Mutating an antibody Fv against a GFA family protein

The target is a GFA family protein from Nioella.

Target sequence: MKWKACCHCESCRRATSAPFVPLFGIDNDKLQWDGPVAVFHSSENVERGHCRNCGTALFYRNDLRWPNETHIPAVTLDDPSTYEPKAHVYYEERLPWLELRDGLPKFIGTGDDGKRPLTDDEAHAPERKAG

Starting Fv, with VH and VL each numbered sequentially: VH: QVQLVQSGAEVKKPGSSVKVSCKASGYTFTDSYINWVRQAPGQGLEYLGIIDPDEGVTNYNEKFKGRVTITADKSTSTAYMELSSLRSEDTAVYYCARTPKVVEDSSSWKMVWGQGTMVTVSS VL: DVVMTQSPLSLPVTLGQPASISCRSSQSVNQDVGTSTLYWFQQRPGQSPRRLIYQISNRVSGVPDRFSGSGSGTDFTLKISRVEAEDVGVYYCMQKLGNRRTFGQGTKLEIK

Predicted starting complex, target first:
């Protein structure tokens, strides 16, 4: 796993019908796929994979933003209790009733633009909540 | 209607740079990618690179890495392609092309192309 | 790097007859997990290019059903079941492999 984060973006929420998605990234050449997969192309550069038999969300790929990398919902791991997220991303897109005070850094956007993350207090101040 | 309008033709000397603009209208600029493709006279198509105007994320054809820069200005809905260290073999028509970020049906796979910008590199 | 090879490079065809254009890639197209795909483009004389086929075999909206794409692995084909005068132009295949987009050399279709 290259990184571990919870994504609050609307696209991830809609794709999984969940308030956020714990994810990890893995290099494409380390990804081994076994089983029936259906791929949905949500844009020219974005693919979402699902189990063809049961509909489980299996992966997300953005070829432009994260080349050669696949993002996997951590709850699909054989033992998901071994997963611990390191951050929250797209926190400005979170559902407004959701307030996570877990001490993890909360990033506006992807968090790889060099800007420092928000603390729990900064992320939940009234002027910081998404509209 | 979706439209891309490019800047006018340019004549450049070897070793200089050119910057071609691509102004978008008829859609929300940040909801699409902008691709750049060139075509030398009498030759085939060659892909240069792409930008996501919302975050400014780019990818370039490795042949042109170090010489090509693609940017976008959200306030004017305009993308730019700059090619430096020009050579005579860079003489071509340069196109911008829009592809939507959201695919809903087969019409979402349409590309909208600019009219092309002729760049001539000569001594 | 990916090399896309088209055959033939020049294709004279009688009106109403079928036409077939081949495209071969140096790297296999794998749509099973979405890592790569193949497109077909048309460029009519004096015009900007347009995309005809996406993901090997799907027609872009407004493309006539006489156009069809097929193939797998490294070998792909664009067919026109009955050539019309408006089909004159240059046809390009293009492979998207991650971020790499590579056009073939083009096939010029002309009416005999």
């Amino acid at each position: 796993m290259k990184w571990k984060a919870c994504c609050h973006c609307e696209s991830c929420r809609r794709a999984t019908s969940a308030p956020f998605v714990p994810l990890f990234g893995i290099d494409n050449d380390k990804l081994q796929w076994d089983g029936p997969v259906a791929v949905f192309h949500s844009s020219e550069n974005v693919e979402r994979g699902h189990c063809r038999n049961c509909g489980t969300a299996l992966f997300y790929r953005n070829d432009l933003r994260w080349p050669n990398e696949t993002h996997i919902p951590a709850v699909t791991l054989d033992d998901p209790s071994t997963y611990e997220p390191k951050a929250h991303v797209y926190y400005e897109e979170r559902l407004p009733w959701l307030e996570l005070r877990d001490g993890l850094p909360k990033f506006i956007g992807t968090g790889d633009d060099g800007k420092r993350p928000l603390t729990d207090d900064e992320a939940h101040a009234p002027e910081r909540k998404a509209g | 209607q979706v439209q891309l309008v490019q800047s006018g033709a340019e004549v450049k000397k070897p070793g200089s740079s050119v910057k071609v603009s691509c102004k978008a209208s008829g859609y929300t600029f940040t909801d699409s990618y902008i691709n750049w493709v060139r075509q030398a006279p009498g030759q085939g198509l060659e892909y240069l690179g792409i930008i996501d105007p919302d975050e400014g994320v780019t990818n370039y054809n490795e042949k042109f890495k170090g010489r090509v820069t693609i940017t976008a200005d959200k306030s004017t809905s305009t993308a730019y392609m700059e090619l430096s260290s020009l050579r005579s073999e860079d003489t071509a028509v340069y196109y911008c092309a829009r592809t939507p970020k959201v695919v809903e049906d087969s019409s979402s796979w349409k590309m909208v192309w600019g009219q092309g910008t002729m760049v001539t590199v000569s001594s | 790097d990916v090399v896309m090879t088209q055959s033939p490079l020049s294709l004279p065809v009688t009106l109403g007859q079928p036409a077939s254009i081949s495209c071969r890639s140096s790297q296999s197209v794998n749509q099973d997990v979405g890592t790569s795909t193949l497109y077909w483009f048309q460029q009519r004389p004096g015009q900007s290019p347009r995309r005809l086929i996406y993901q090997i075999s799907n027609r872009v909206s407004g493309v006539p059903d006489r156009f069809s794409g097929s193939g797998s692995g490294t070998d792909f084909t664009l067919k026109i079941s009955r050539v019309e005068a408006e089909d004159v132009g240059v046809y390009y295949c293009m492979q998207k492999l991650g971020n790499r987009r590579t056009f073939g050399q083009g096939t010029k279709l002309e009416i005999k």

All structures and binding effects described here come from computation, and none has been measured.

Round 1. What does VH V57D, in CDR-H2, do to the starting design?

Result: Predicted binding is stronger, and the mutant becomes the baseline. Valine rests against target L64 and R65. Aspartate keeps both contacts and adds a salt bridge to R65. Placing a negative charge beside the arginine plausibly explains the gain, which comes despite the loss of hydrogen bonds elsewhere, to target Y90, S43 and D63.

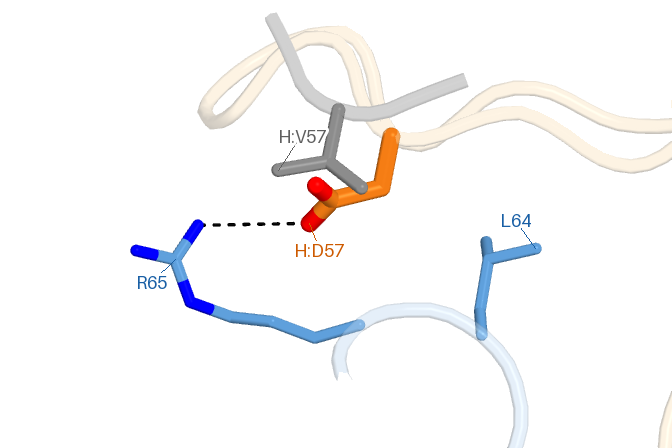
VH V57D beside target L64 and R65, with the old side chain gray, the new one orange and target residues blue. Throughout, dashed lines are the polar contacts of just the one model drawn; the text counts only contacts that most of the models share.

Round 2. How does VH P53V, in the same loop, fare?

Result: It is superior by the score and is carried forward. Neither proline nor valine makes steady contact with the target, so the contacts do not explain the gain. Proline restricts the backbone, and replacing it may let the loop settle differently.

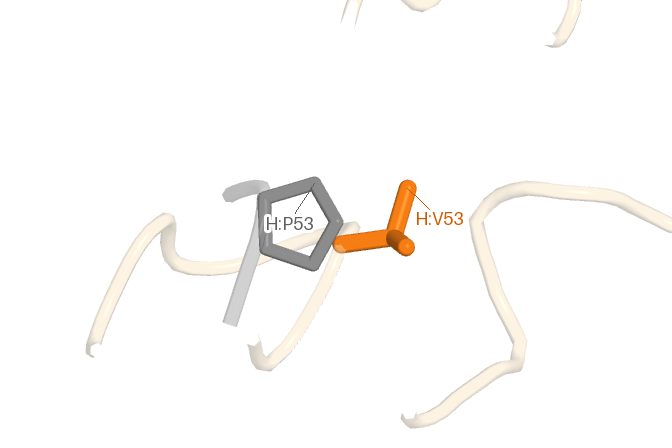
VH P53V, with no target residue near enough to draw.

Round 3. What happens when VL D32Q removes a charge from CDR-L1?

Result: Predicted binding is about the same, and the baseline stays. Aspartate only grazes target V37 and V39. Glutamine brushes these as well as W33 and G35, while neighboring VL V33 loses its packing against target V37. The longer polar side chain finds no firm partner.

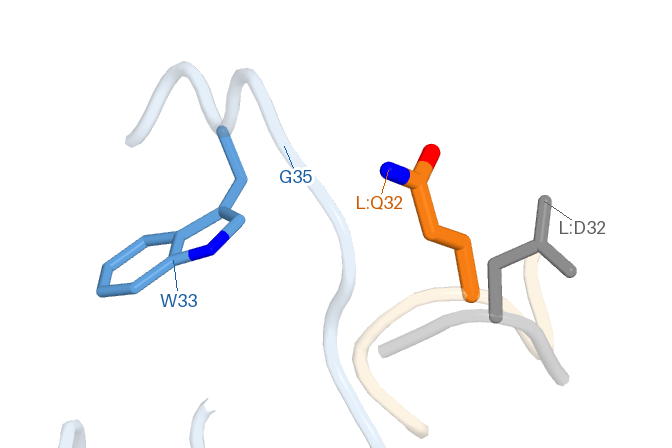
VL D32Q near target W33 and G35.

Round 4. What comes of VH D57F, which puts an aromatic ring in CDR-H2?

Result: The mutation is predicted to be harmless but brings no gain, so aspartate stays. Both side chains lie against target L64 and R65, and the aspartate's salt bridge is absent from the model of this baseline. That charge pairing therefore seems dispensable: a broad ring against leucine and arginine may serve equally well.

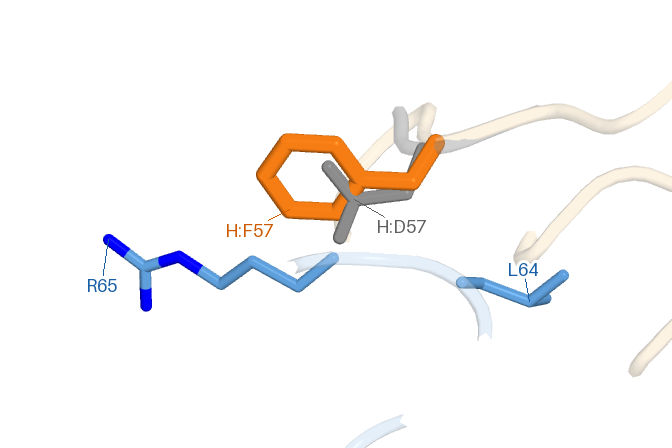
VH D57F beside target L64 and R65.

Round 5. What is the effect of two added lysines, VL G34K and VL N99K?

Result: The pair is far inferior by the score and is dropped. In the baseline, VL G34 in CDR-L1 makes a backbone hydrogen bond to target R61, and VL N99 in CDR-L3 rests on target D63. The mutant cannot be placed reliably on the target, so its contacts are unknown. A long, positive side chain replacing glycine near R61 could cause crowding or repulsion, but neither mutation is tested alone.

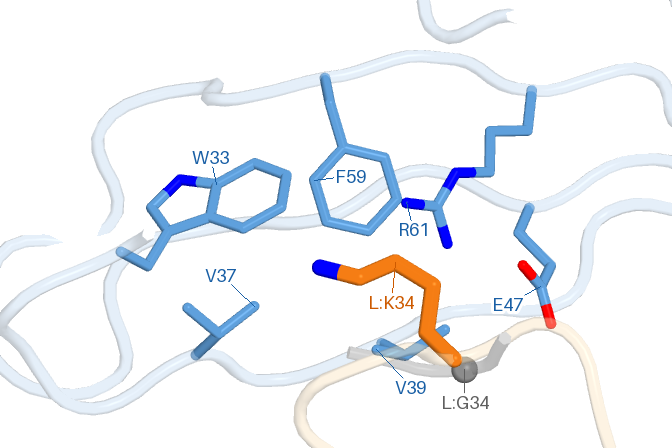
VL G34K with target W33, V37, V39, E47, F59 and R61.

Round 6. How does the design respond to VH W109N together with VL T35Q?

Result: Predicted binding is much weaker, and neither is kept. VH W109 in CDR-H3 lies against target E44, whereas asparagine makes no lasting contact. VL T35 only skims target R61, while glutamine packs against it and gains a backbone hydrogen bond to target E47. Elsewhere, VH T99 gains packing on target E44, but VH Y33 loses it on target S43, and VH V103 on S42 and S43. Removing the large ring may loosen the hold on this stretch, though the two mutations cannot be judged separately.

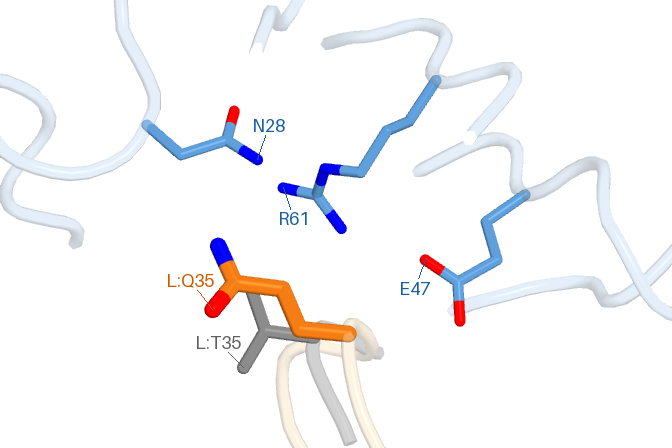
VL T35Q with target N28, E47 and R61.

Round 7. What follows from shortening a CDR-H3 side chain with VH K101S?

Result: The mutant is about level by the score, so the baseline is unchanged. Lysine makes only glancing contact with target S42, S43 and E44, and serine with the first two. Packing on target H41 and E44 is gained elsewhere, and some on V37 is lost. Despite the nearby glutamate, the lysine's charge appears to contribute little.

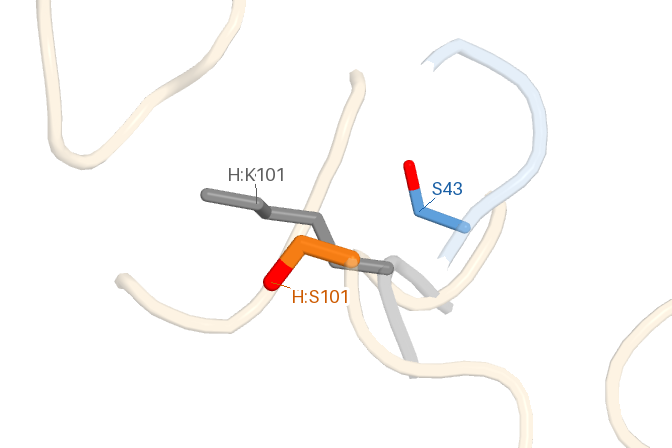
VH K101S beside target S43.

Round 8. What does VL G98N do in CDR-L3?

Result: It is predicted to be harmful and is set aside. Glycine lightly touches target D63, while asparagine forms hydrogen bonds to target N28 and N68. However, VL V33 loses its packing on target V37 and F59, and VL K96 loses its salt bridge to target E47. The new bonds seem to be worth less than the contacts given up.

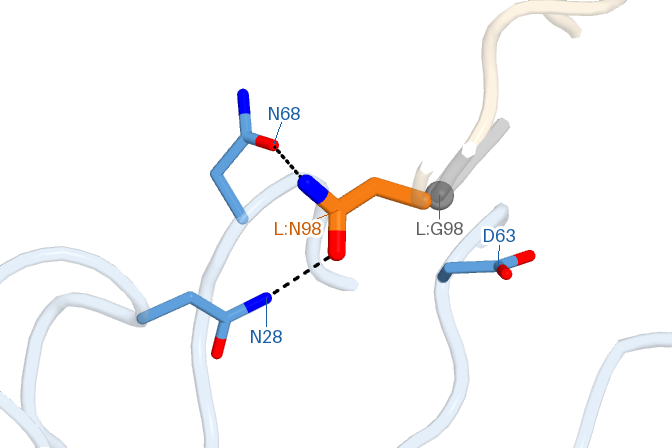
VL G98N with target N28, D63 and N68.

Round 9. What if VL G98N is paired with VH D57V, a return to the starting valine?

Result: Predicted binding is weaker, and the baseline stands. Valine, like aspartate, sits against target L64 and R65. This time the asparagine merely brushes target N28 and D63. VL V33 again loses its packing on target V37, and VL K96 its bridge to target E47. These repeated losses point toward VL G98N, which is unfavorable alone, while the valine's share is unclear.

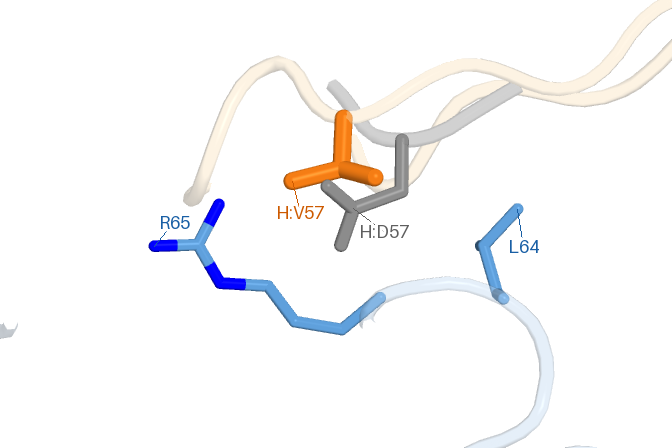
VH D57V beside target L64 and R65.

Round 10. How do VH Y33S and VL G34N fare together?

Result: They are far inferior by the score and are discarded. VH Y33 in CDR-H1 hydrogen bonds to target S43 and packs against S43, N45 and L64, whereas serine hardly reaches the last two. Asparagine at VL 34 gives up the glycine's backbone bond to target R61, leaving faint contact with N28 and R61. The VH T99 bond to target E44 and the VL K96 bridge to target E47 also go, despite new contacts from CDR-L3 to target E44 and D63. Either mutation could account for the decline.

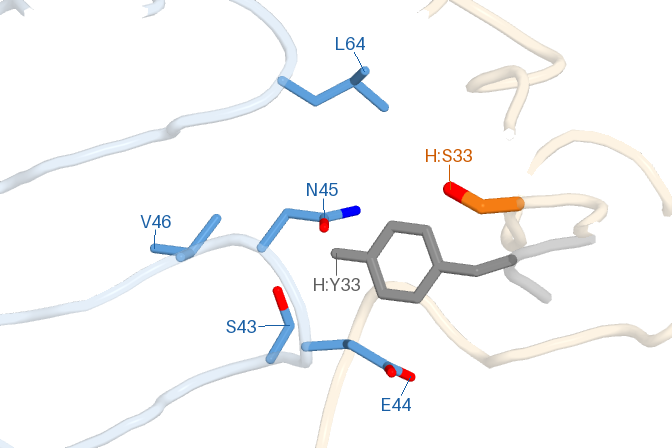
VH Y33S with target S43, E44, N45, V46 and L64.

Round 11. What happens when VL K96R exchanges one positive residue for another?

Result: Modelled binding is weaker, so lysine stays. Both side chains form salt bridges from CDR-L3 to target E47 and D63, and these contacts do not explain the difference. VL V33 does lose its packing on target V37, suggesting that arginine's bulkier tip may shift the surrounding fit.

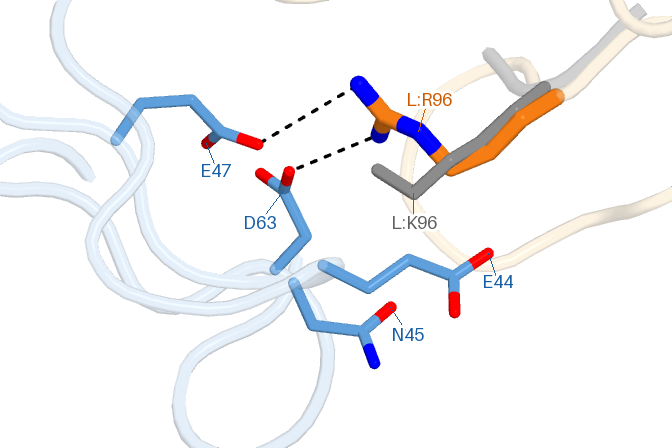
VL K96R with target E44, N45, E47 and D63.

Round 12. What comes of two hydrophobic replacements, VH T99I and VL D32V?

Result: The pair is predicted to be helpful, and both enter the baseline. At VH 99 in CDR-H3, threonine's hydrogen bond to target E44 gives way to isoleucine packing against the same residue. At VL 32, faint contact with target V37 and V39 becomes packing against N28. VH W109, VL T35 and VL Q55 gain packing on target S43, R61 and H41, respectively, while VH Y33 loses its hold on target S43 and VH V103 its backbone bond to target S42. A closer fit may outweigh the lost hydrogen bonds, since even polar residues offer surfaces to pack against. Neither mutation can be credited alone.

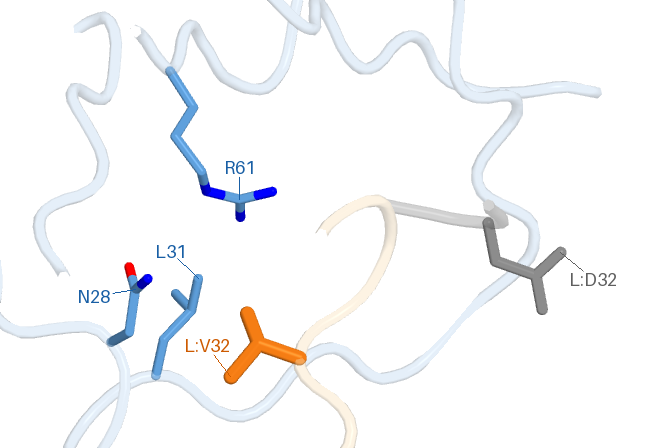
VL D32V with target N28, L31 and R61, the old binder overlaid on the new pose.

Round 13. What is the effect of combining VH Y33N with VL K96Y?

Result: Predicted binding is far weaker, and the pair is rejected. In the baseline, VH Y33 lies across target E44, N45 and L64, while VL K96 touches target N45 and forms salt bridges to E47 and D63. No dependable binding geometry emerges for the mutant. Losing the ring at one site, the charge at the other, or both could be responsible.

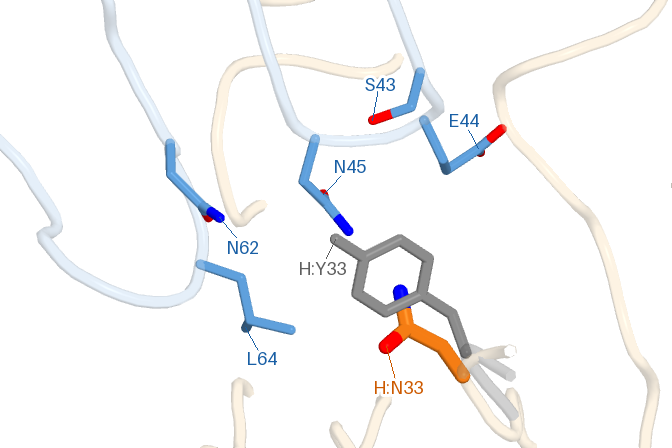
VH Y33N overlaid on the earlier design's pose, with target S43, E44, N45, N62 and L64.

Round 14. How does VH Y33R fare as a single mutation?

Result: It is far inferior by the score, and tyrosine stays. Arginine might in principle pair with target E44, but the model finds no convincing placement for this Fv. A flexible, charged chain apparently cannot stand in for the flat ring against target E44, N45 and L64.

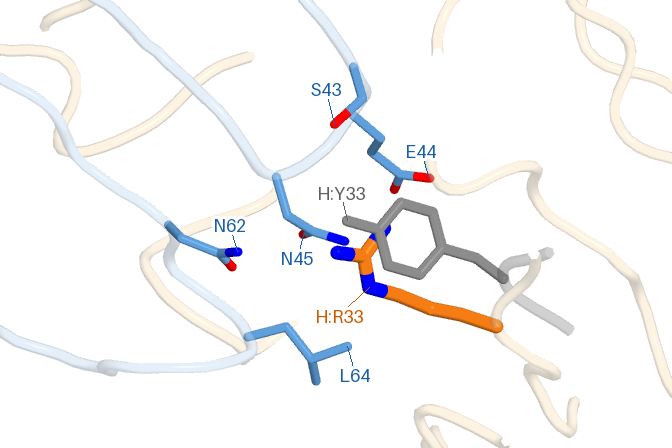
VH Y33R with target S43, E44, N45, N62 and L64.

Round 15. What does VH Y33S do on its own?

Result: It is predicted to be very harmful and is not kept. The mutant's position on the target is too uncertain to assign contacts, but serine is probably too small to span target E44, N45 and L64 as tyrosine does. This suggests that it could have sufficed for the loss in round 10, although the baseline there is different.

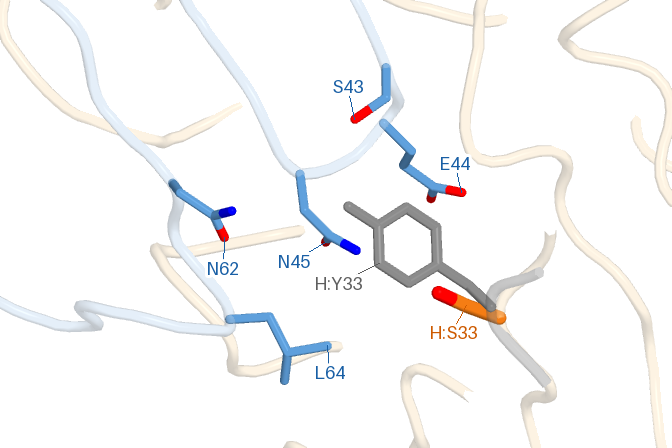
VH Y33S with target S43, E44, N45, N62 and L64.

The best design overall is the baseline from round 12, carrying VH P53V, VH V57D, VH T99I and VL D32V. Its predicted binding is far stronger than that of the starting Fv, and its interface is modelled with moderate confidence.

Final sequence: VH: QVQLVQSGAEVKKPGSSVKVSCKASGYTFTDSYINWVRQAPGQGLEYLGIIDVDEGDTNYNEKFKGRVTITADKSTSTAYMELSSLRSEDTAVYYCARIPKVVEDSSSWKMVWGQGTMVTVSS VL: DVVMTQSPLSLPVTLGQPASISCRSSQSVNQVVGTSTLYWFQQRPGQSPRRLIYQISNRVSGVPDRFSGSGSGTDFTLKISRVEAEDVGVYYCMQKLGNRRTFGQGTKLEIK

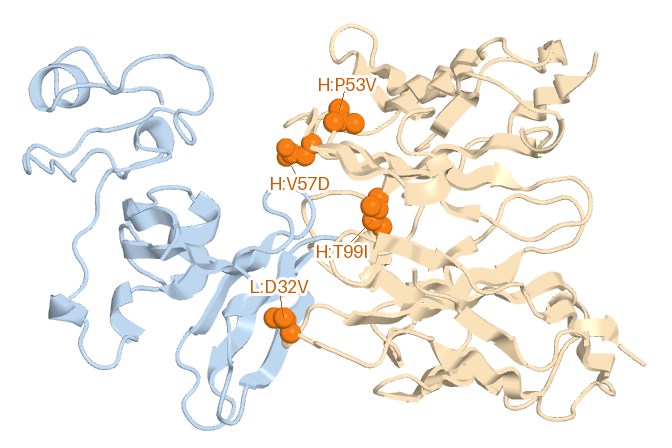
The whole final complex, with the target pale blue, the binder pale orange and side chains that differ from the start as orange spheres.

What does this target want from a binder?

The predictions favor aromatic and aliphatic side chains around target H41 to N45 and L64. Tyrosine at VH 33 has the clearest support, since every variant lacking it fares far worse. VH I50, I99, V103 and W109 extend that packing. On the VL side, V32 meets target N28, and V33 sits against target W33, V37 and F59. Away from direct contact, valine is preferred to proline at VH 53.

The favored design also matches the target's charges. VL K96 pairs with target E47 and D63, VL R51 and R101 with target E44, and VH E55 and D57 with target R65. Lysine is preferred to arginine at VL 96, while VH 57 accepts phenylalanine about as well as aspartate.

The predictions argue against replacing VH Y33 or putting asparagine at VL 98. Enlarging VL G34 and shrinking VH W109 also look risky, though both are tried only alongside other mutations. New hydrogen bonds are not favored when they come at the cost of existing packing and salt bridges.